# A minibinder for the helix and edge of a PPC domain

A phenylalanine stands out among the serines, glutamates and arginines of one helix in the target, a bacterial PPC domain-containing protein. That helix, the N-terminal strand and the acidic loop between them make up the site considered here.

Target sequence: MIVLDTGDEVVESLTSFARERRILGASIRAIGAFSSVRLAYFEWDSKQYRTSVDLSEQLELVSLIGDIAEKDGEPQLHAHAAVALADGRVLGGHVQTAIVRPTCEVILTATPEPLRKKVDPETGLALIRP

Starting minibinder, 90 residues: GLKVKVDVEVEGEKIEDVKVSPSGNWKPDLSDPSVLYRSYAIPFEYKGQTKLKFVFVYKKDGKYTVSLKRPNSGTPSPGNNIKFDVKLSQ

Computed backbone of the complex, before any changes:
Amino acid sequence: MIVLDTGDEVVESLTSFARERRILGASIRAIGAFSSVRLAYFEWDSKQYRTSVDLSEQLELVSLIGDIAEKDGEPQLHAHAAVALADGRVLGGHVQTAIVRPTCEVILTATPEPLRKKVDPETGLALIRP
Amino acid sequence: GLKVKVDVEVEGEKIEDVKVSPSGNWKPDLSDPSVLYRSYAIPFEYKGQTKLKFVFVYKKDGKYTVSLKRPNSGTPSPGNNIKFDVKLSQ
Repeated sequence: MIVLDTGDEVVESLTSFARERRILGASIRAIGAFSSVRLAYFEWDSKQYRTSVDLSEQLELVSLIGDIAEKDGEPQLHAHAAVALADGRVLGGHVQTAIVRPTCEVILTATPEPLRKKVDPETGLALIRP
Repeated sequence: GLKVKVDVEVEGEKIEDVKVSPSGNWKPDLSDPSVLYRSYAIPFEYKGQTKLKFVFVYKKDGKYTVSLKRPNSGTPSPGNNIKFDVKLSQ
């Protein structure tokens, strides 16, 4: 289990952990809380991510689910999150940035073999291609 | 190249054998595109848990400076109860 603390950024922390441990394939799940979050969605017409949630307030991390896969020899985190506001509304999307406060509890399960990403010509996204 | 050494103290306890490595490539700073920055990862064990913290090195005109605050957000990387002493060398 990886436990992130106040001020840790989720994407950079998990990507750097995977690089240091030479993890090129993994399943990721987490719960916790954030002091800020940026979430995006993929606009199909433009083939671009658009930031749809950009909050600087206390949030509950209801669920983070993702994977680590290899792109150009480097591990890359792909994660989606559901975050809850103080009134219980839930917003979700592709995680761009998340700052932990006070904790984020991460389970990383390495796959037996690396997961490989390849650029998809239709979308321009690096997608896992077995 | 650039060497980064970090001494780490958590709640008054000195952490031994801390190793520091780049966590990614140099990137342009959003507030000043003539400045590049790079994150350096600082993994260590504390009370049976793996901790992973960061410092940020800025490069402008061949000169390096250090910040403990994350680019674009200003949030301190080490957070509470953790002290870093950072030394740069070439």

All structures and outcomes here are computed, so each verdict reflects a predicted interface and not an experiment. Each candidate is made from the best design so far, called the reference, and compared with it.

## The helix face and the acidic patch

Q: The first candidate carries Pro43Phe, in the binder's third strand. The starting design has no reliable pose, so the proline has no assignable contacts. Is the candidate predicted to bind more or less avidly?

A: More avidly. Binder Phe43 rests against target Ser16, Phe17 and Glu20. The ring probably supplies a broad packing surface, and removing proline may also steady the strand. This candidate becomes the reference.

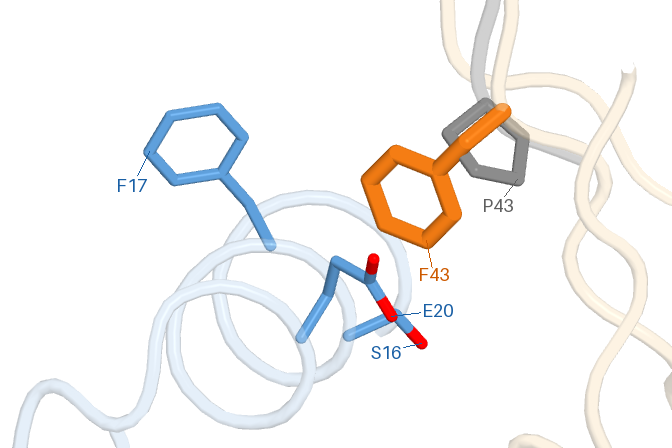
Pro43Phe beside target Ser16, Phe17 and Glu20, with the old side chain gray, the new one orange and target residues blue. These views use one predicted model apiece and draw its polar contacts as dashes; some don't hold up in repeat predictions, and the text doesn't count them.

Q: Binder Lys53, in the fourth strand, forms salt bridges with target Asp5 and Asp8. Evaluate Lys53Val: better binder, worse binder, or equivalent?

A: A far worse binder, as predicted here, with no dependable pose. Valine is short and uncharged, so the likely cause is the loss of pairing with the aspartates. Lys53 stays.

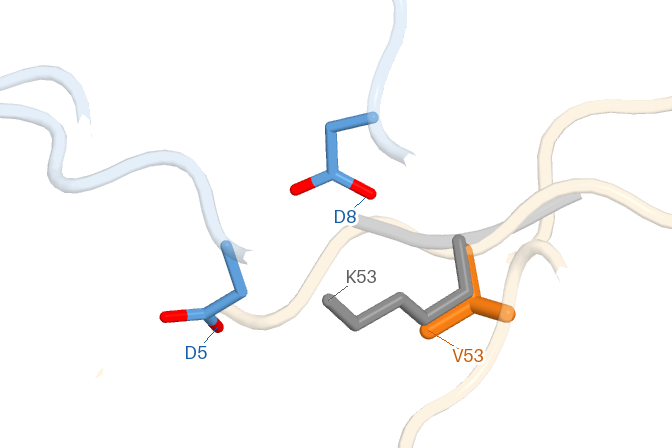
Lys53Val with target Asp5 and Asp8.

Q: Binder Phe43 lies against target Ser16, Phe17 and Glu20. Is predicted binding better after Phe43Leu, or not?

A: No, it is worse. Leucine reaches Phe17 and Glu20 but not Ser16. Elsewhere, binder Ser21 gains a hydrogen bond to target Glu20, binder Glu45 pairs with target Arg21, and binder Thr50 trades its hydrogen bond to Arg21 for packing against Phe17. These shifts apparently cannot make up for the broader ring, and Phe43 stays.

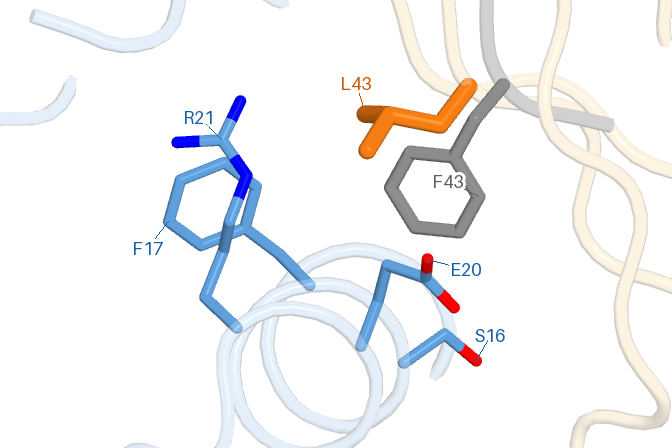
Phe43Leu with target Ser16, Phe17, Glu20 and Arg21.

Q: From a binder loop, Arg70 hydrogen-bonds to the backbone of target Gly7, leans on Glu9 and forms a salt bridge with Glu12. Should Arg70Lys bind more or less avidly?

A: Less avidly, in the prediction, and the pose becomes uncertain. Lysine keeps the charge, which suggests that arginine's reach and branched hydrogen-bonding group matter too. The reference stands.

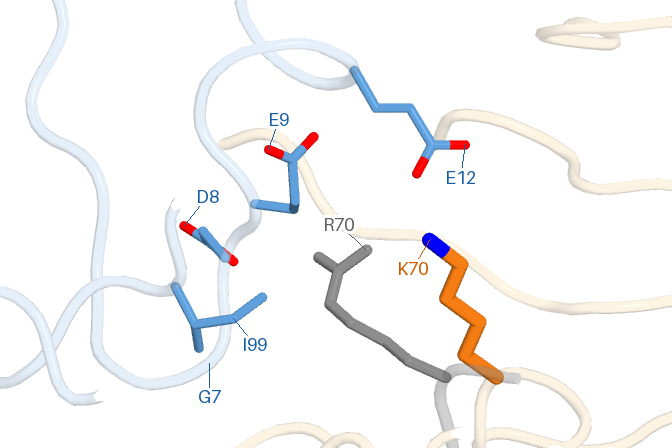
Arg70Lys with target Gly7, Asp8, Glu9, Glu12 and Ile99.

Q: Binder Ala41, in the third strand, only grazes target Ser16. Evaluate Ala41Arg: better, worse, or equivalent?

A: A worse predicted binder. The new arginine sits near target Arg19, and the like charges probably repel. Binder Lys19 also loses its salt bridge to target Glu20, and binder Ser23 its hydrogen bonds to target Glu12 and Arg19. Ala41 stays.

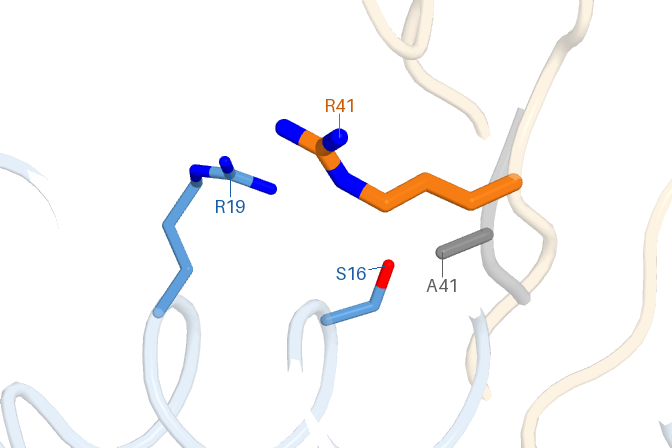
Ala41Arg with target Ser16 and Arg19.

## The binder's loops

Q: Gly79, in a binder loop, has no lasting contact with the target. Is modelled binding better after Gly79Leu, or not?

A: Better, yes. Leucine makes no lasting contact either, and binder Arg70 loses its hydrogen bond to target Gly7, so the contacts do not explain the gain. Leu79 joins the reference.

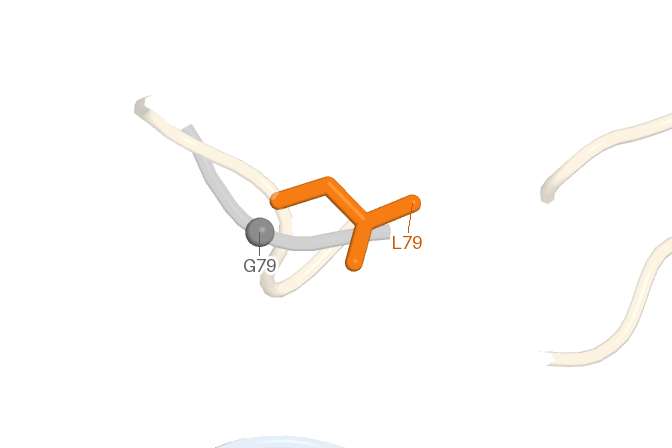
Gly79Leu, with no target residue near enough to draw.

Q: Binder Arg70 still leans on target Glu9 and pairs with Glu12. Is Arg70Ala expected to bind more or less avidly than the new reference?

A: Far less avidly, and the binder can no longer be placed with confidence. Alanine has neither charge nor reach. With the lysine result, this suggests that the acidic surface around Glu12 suits arginine in particular, and Arg70 stays.

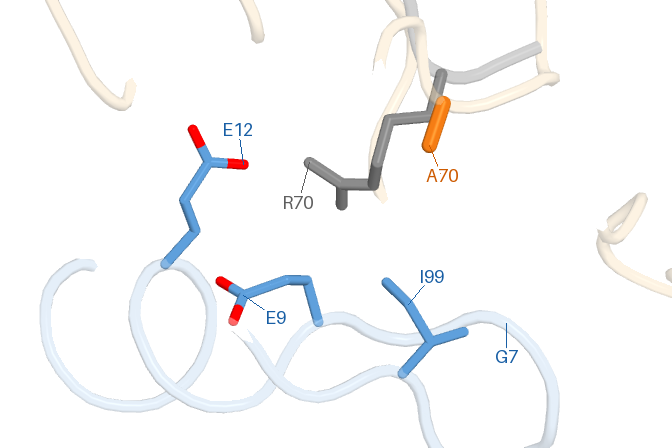
Arg70Ala with target Gly7, Glu9, Glu12 and Ile99.

Q: Leu68, another binder loop residue, makes no consistent target contact. Evaluate Leu68Pro: better, worse, or equivalent?

A: A worse binder, as computed. Proline makes no consistent contact either, so the interface offers no explanation, though its rigid backbone might distort the loop that carries binder Arg70. The replacement is dropped.

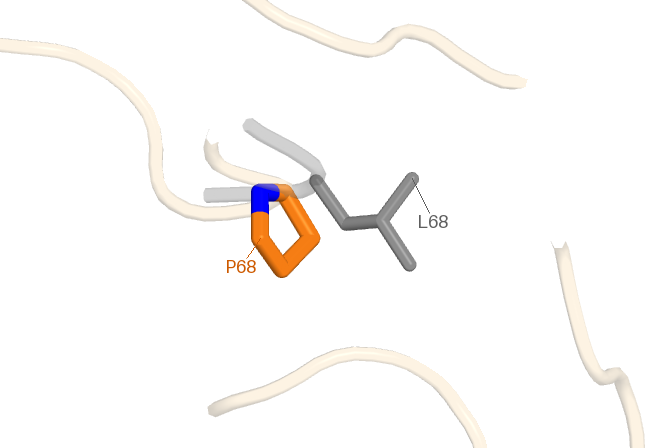
Leu68Pro, with no target residue near enough to draw.

## The binder's third and fourth strands

Q: Binder Phe43 covers target Ser16, Phe17 and Glu20, while binder Lys53 pairs with target Asp5 and Asp8. Is predicted binding better after Phe43Lys + Lys53Leu, or not?

A: No, it is far worse, and no trustworthy pose emerges. An aromatic surface and a positive charge leave their sites together, so this candidate alone cannot divide the blame. Neither replacement is kept.

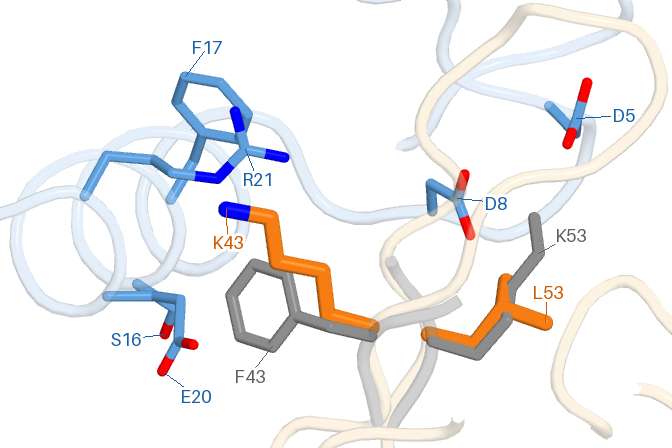
Phe43Lys + Lys53Leu laid onto the earlier design's pose, with target Asp5, Asp8, Ser16, Phe17, Glu20 and Arg21.

Q: Lys53Leu now comes alone, replacing the binder's partner for target Asp5 and Asp8. Is this candidate predicted to bind more or less avidly?

A: Far less avidly. Leu53 finds no stable contact, and binder Lys51 loses its own salt bridge to Asp5. This replacement is thus enough for a large loss. Since valine fares similarly, the aspartates seem to need a positive partner. Lys53 stays.

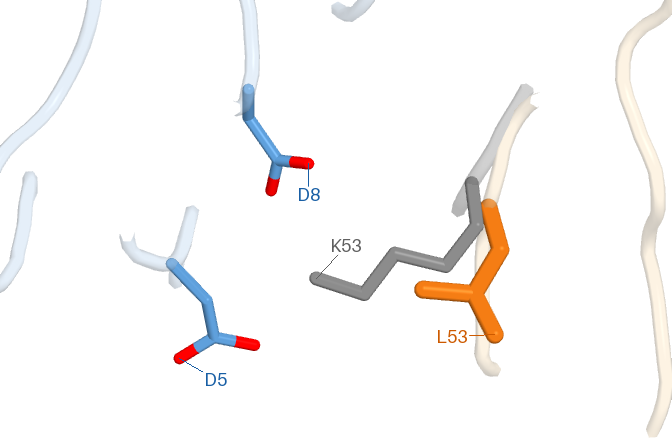
Lys53Leu with target Asp5 and Asp8.

Q: Binder Leu52, in the fourth strand, sits against target Ser13 and Phe17. Evaluate Leu52Ile: better, worse, or equivalent?

A: A better predicted binder. Ile52 touches Phe17 but not Ser13, and binder Phe43 loses its contact with Phe17, so added packing is not the explanation. Isoleucine branches close to the backbone and favors strands, which may help hold this one in shape. Ile52 is carried forward.

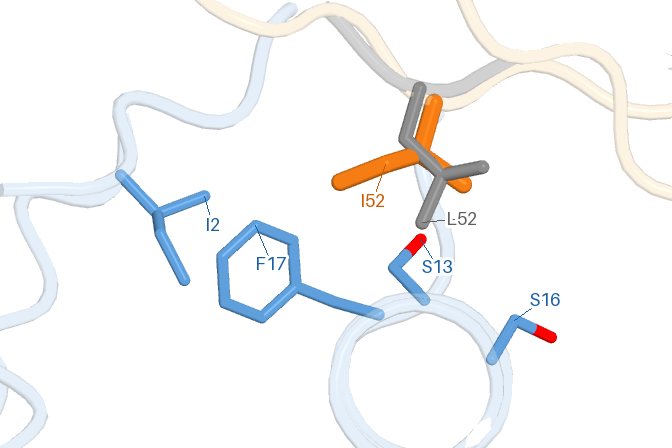
Leu52Ile with target Ile2, Ser13, Ser16 and Phe17.

Q: Binder Phe43 now touches target Ser16 and Glu20, while binder Leu79 has no steady partner. Is computed binding better after Phe43Arg + Leu79His, or not?

A: No, it is far worse, with no reliable pose. A flexible, charged side chain may be a poor substitute for the ring, but the loop replacement could also contribute. Both are discarded.

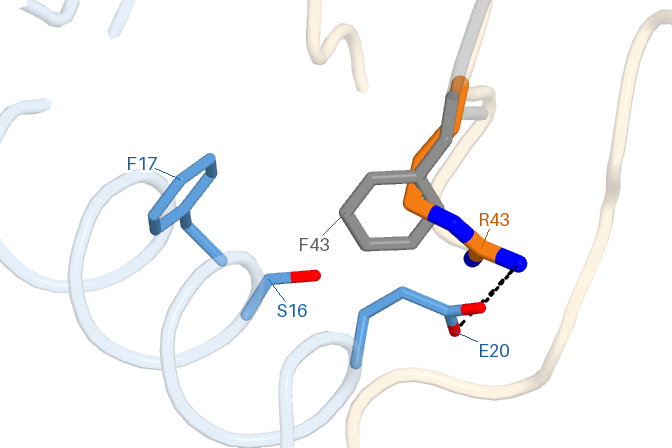
Phe43Arg with target Ser16, Phe17 and Glu20.

Q: Binder Phe54, in the fourth strand, lies across target Glu12, Ser13 and Ser16. Is Phe54Glu expected to bind more or less avidly?

A: Far less avidly. Glu54 presses a negative charge against target Glu12, which loses its salt bridge with binder Arg70 and its hydrogen bond with binder Ser39. Repulsion probably outweighs the new packing of binder Phe43, Gln49 and Ile52 against target Phe17, Val3 and Ser13, respectively. Phe54 stays.

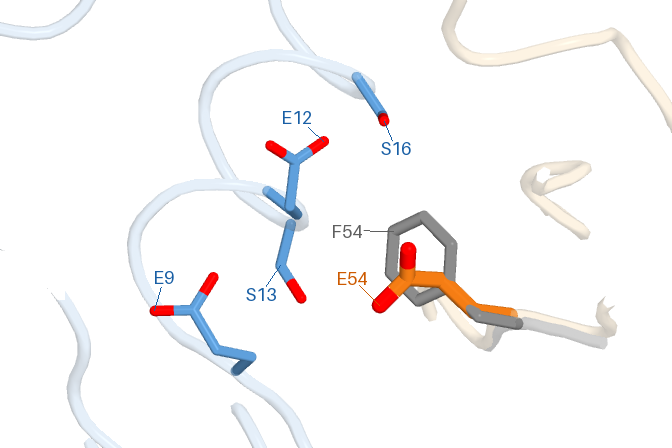
Phe54Glu with target Glu9, Glu12, Ser13 and Ser16.

Q: Evaluate Phe54Met, which replaces the same binder ring over target Glu12, Ser13 and Ser16: better, worse, or equivalent?

A: About equivalent in the prediction. Met54 packs only against Glu12. Binder Phe43 and Gln49 gain contacts with target Phe17 and Val3, and binder Thr50 gains a backbone hydrogen bond with target Met1 while losing its bond to Arg21. The salt bridge from binder Lys19 to target Glu20 also goes. A sizeable nonpolar side chain seems sufficient here, but the reference keeps Phe54.

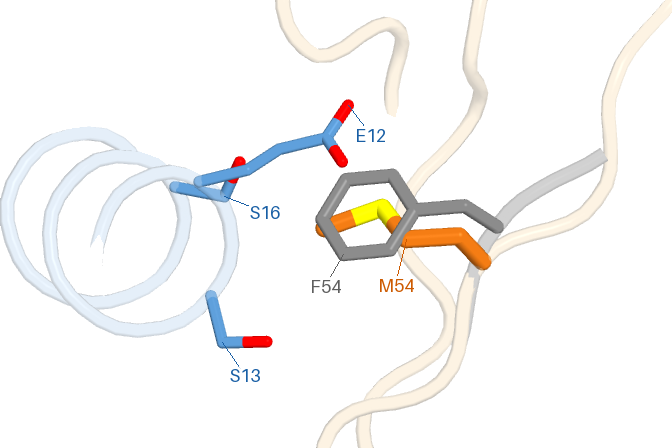
Phe54Met with target Glu12, Ser13 and Ser16.

Q: Binder Lys53 bridges target Asp5 and Asp8. Is modelled binding better after Lys53Glu, or not?

A: No, it is far worse, and the binder has no convincing placement. Glutamate would face two carboxylates and probably be repelled. Like valine and leucine, it also removes the positive charge, the likeliest common cause. Lys53 stays.

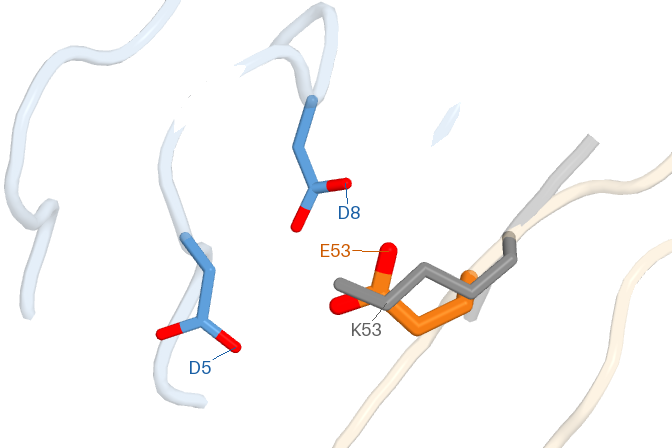
Lys53Glu with target Asp5 and Asp8.

## The periphery and the helix face

Q: Binder Thr50, in the fourth strand, touches target Phe17 and hydrogen-bonds to Arg21, while binder Leu30, in a loop, has no regular contact. Is Leu30Lys + Thr50Ile predicted to bind more or less avidly?

A: More avidly. Ile50 nestles against target Met1, Ile2 and Phe17, and its backbone hydrogen-bonds to those of Met1 and Val3, as neighboring strands do in a sheet. Lys30 has no regular contact. Binder Ser21, Phe43 and Gln49 gain contacts with target Glu20, Phe17 and Val3, respectively. Binder Lys19 loses its salt bridge to Glu20, and binder Ser23 and Ser39 their hydrogen bonds to target Glu12.

Strand pairing with nonpolar packing is a plausible reason for the gain, but neither replacement is tested alone, so neither can take the credit. Both enter the reference.

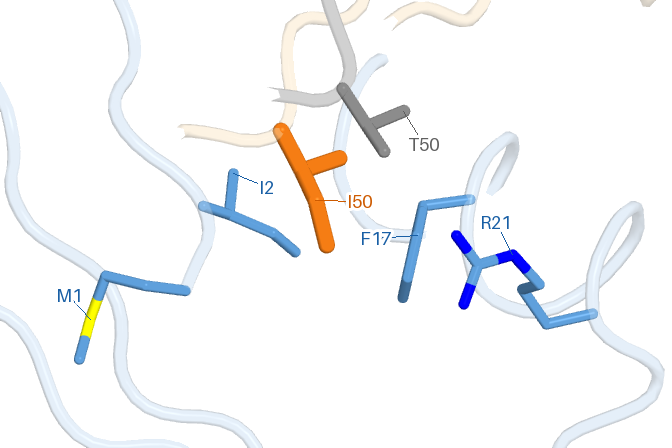
Thr50Ile with target Met1, Ile2, Phe17 and Arg21.

Q: Binder Ser73, in a loop, and Asp85, in the sixth strand, have no persistent target contacts. Evaluate Ser73Thr + Asp85Thr: better, worse, or equivalent?

A: A worse predicted binder. Neither threonine makes a persistent contact, which leaves the loss unexplained. The reference is unchanged.

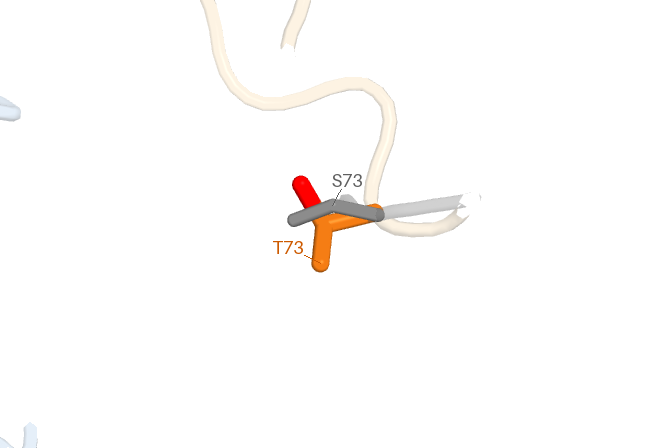
Ser73Thr, with no target residue near enough to draw.

Q: Binder Ser23, in a loop, now only brushes target Glu12, Ser16 and Arg19. Is predicted binding better after Ser23Ala, or not?

A: Not better, but about the same. Alanine still brushes Ser16 and Arg19, and the serine hydroxyl seems to add little in this reference. Ser23 is retained.

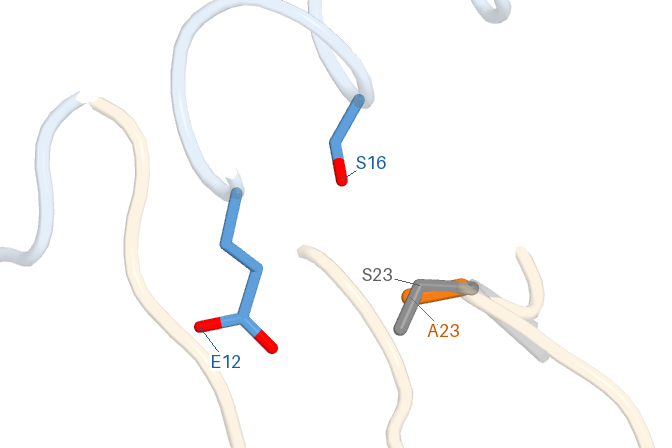
Ser23Ala with target Glu12 and Ser16.

Q: Binder Phe43 again spans target Ser16, Phe17 and Glu20. Is Phe43Ala expected to bind more or less avidly?

A: Less avidly. Alanine keeps no steady contact, and binder Ser21 loses its hydrogen bond to target Glu20, although binder Lys19 now leans on that residue. As with leucine, a smaller side chain probably covers too little of the helix. Phe43 stays.

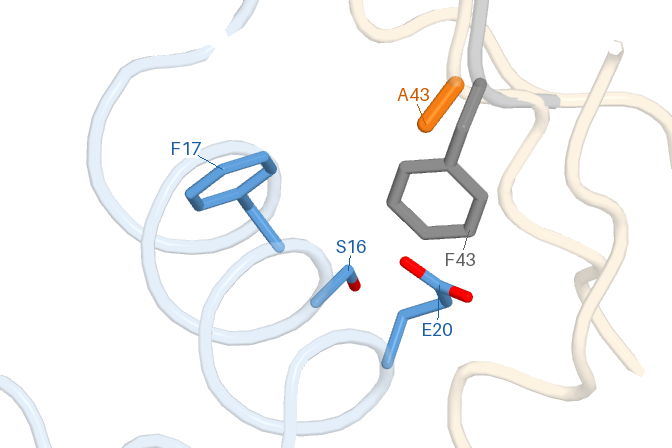
Phe43Ala with target Ser16, Phe17 and Glu20.

## The whole interface

The best design overall carries Leu30Lys + Pro43Phe + Thr50Ile + Leu52Ile + Gly79Leu. It is predicted to bind far better than the starting design, and its interface is modelled with confidence.

Final sequence: GLKVKVDVEVEGEKIEDVKVSPSGNWKPDKSDPSVLYRSYAIFFEYKGQIKIKFVFVYKKDGKYTVSLKRPNSGTPSPLNNIKFDVKLSQ

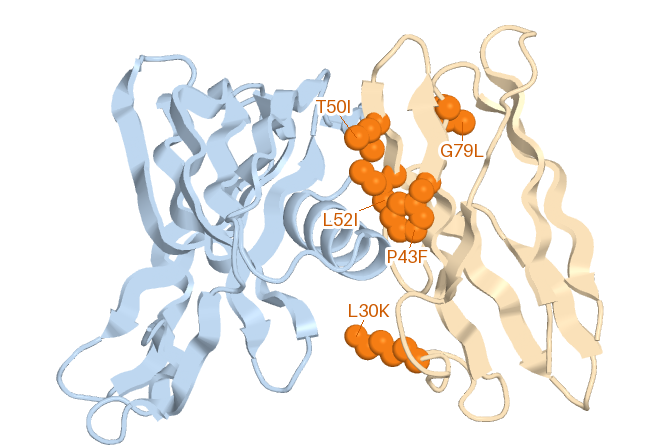
The final complex, with the target pale blue, the binder pale orange and side chains that differ from the start as orange spheres.

The predictions favor a binder whose fourth strand runs along the target's N-terminal strand and turns nonpolar side chains toward the helix. Binder Ile50 pairs with the backbone of target Met1 and Val3, and binder Gln49 rests against Val3. Isoleucines at binder positions 50 and 52 join Phe43 around target Phe17. Position 43 does best with a broad aromatic ring, while position 54, over target Glu12, accepts phenylalanine or methionine.

For the target's acidic residues, the predictions favor well-placed positive charges: binder Lys51 for target Asp5, binder Lys53 for Asp5 and Asp8, and arginine in preference to lysine at binder position 70 for Glu12. Binder Ser21 adds a hydrogen bond to target Glu20. Binder Leu79 is also favored, for no reason visible in the contacts.

The predictions argue against removing or reversing the charge at binder position 53, replacing Arg70, shrinking Phe43 or putting proline at position 68. They also disfavor bringing like charges together, whether glutamate at binder position 54 beside target Glu12 or arginine at binder position 41 beside target Arg19.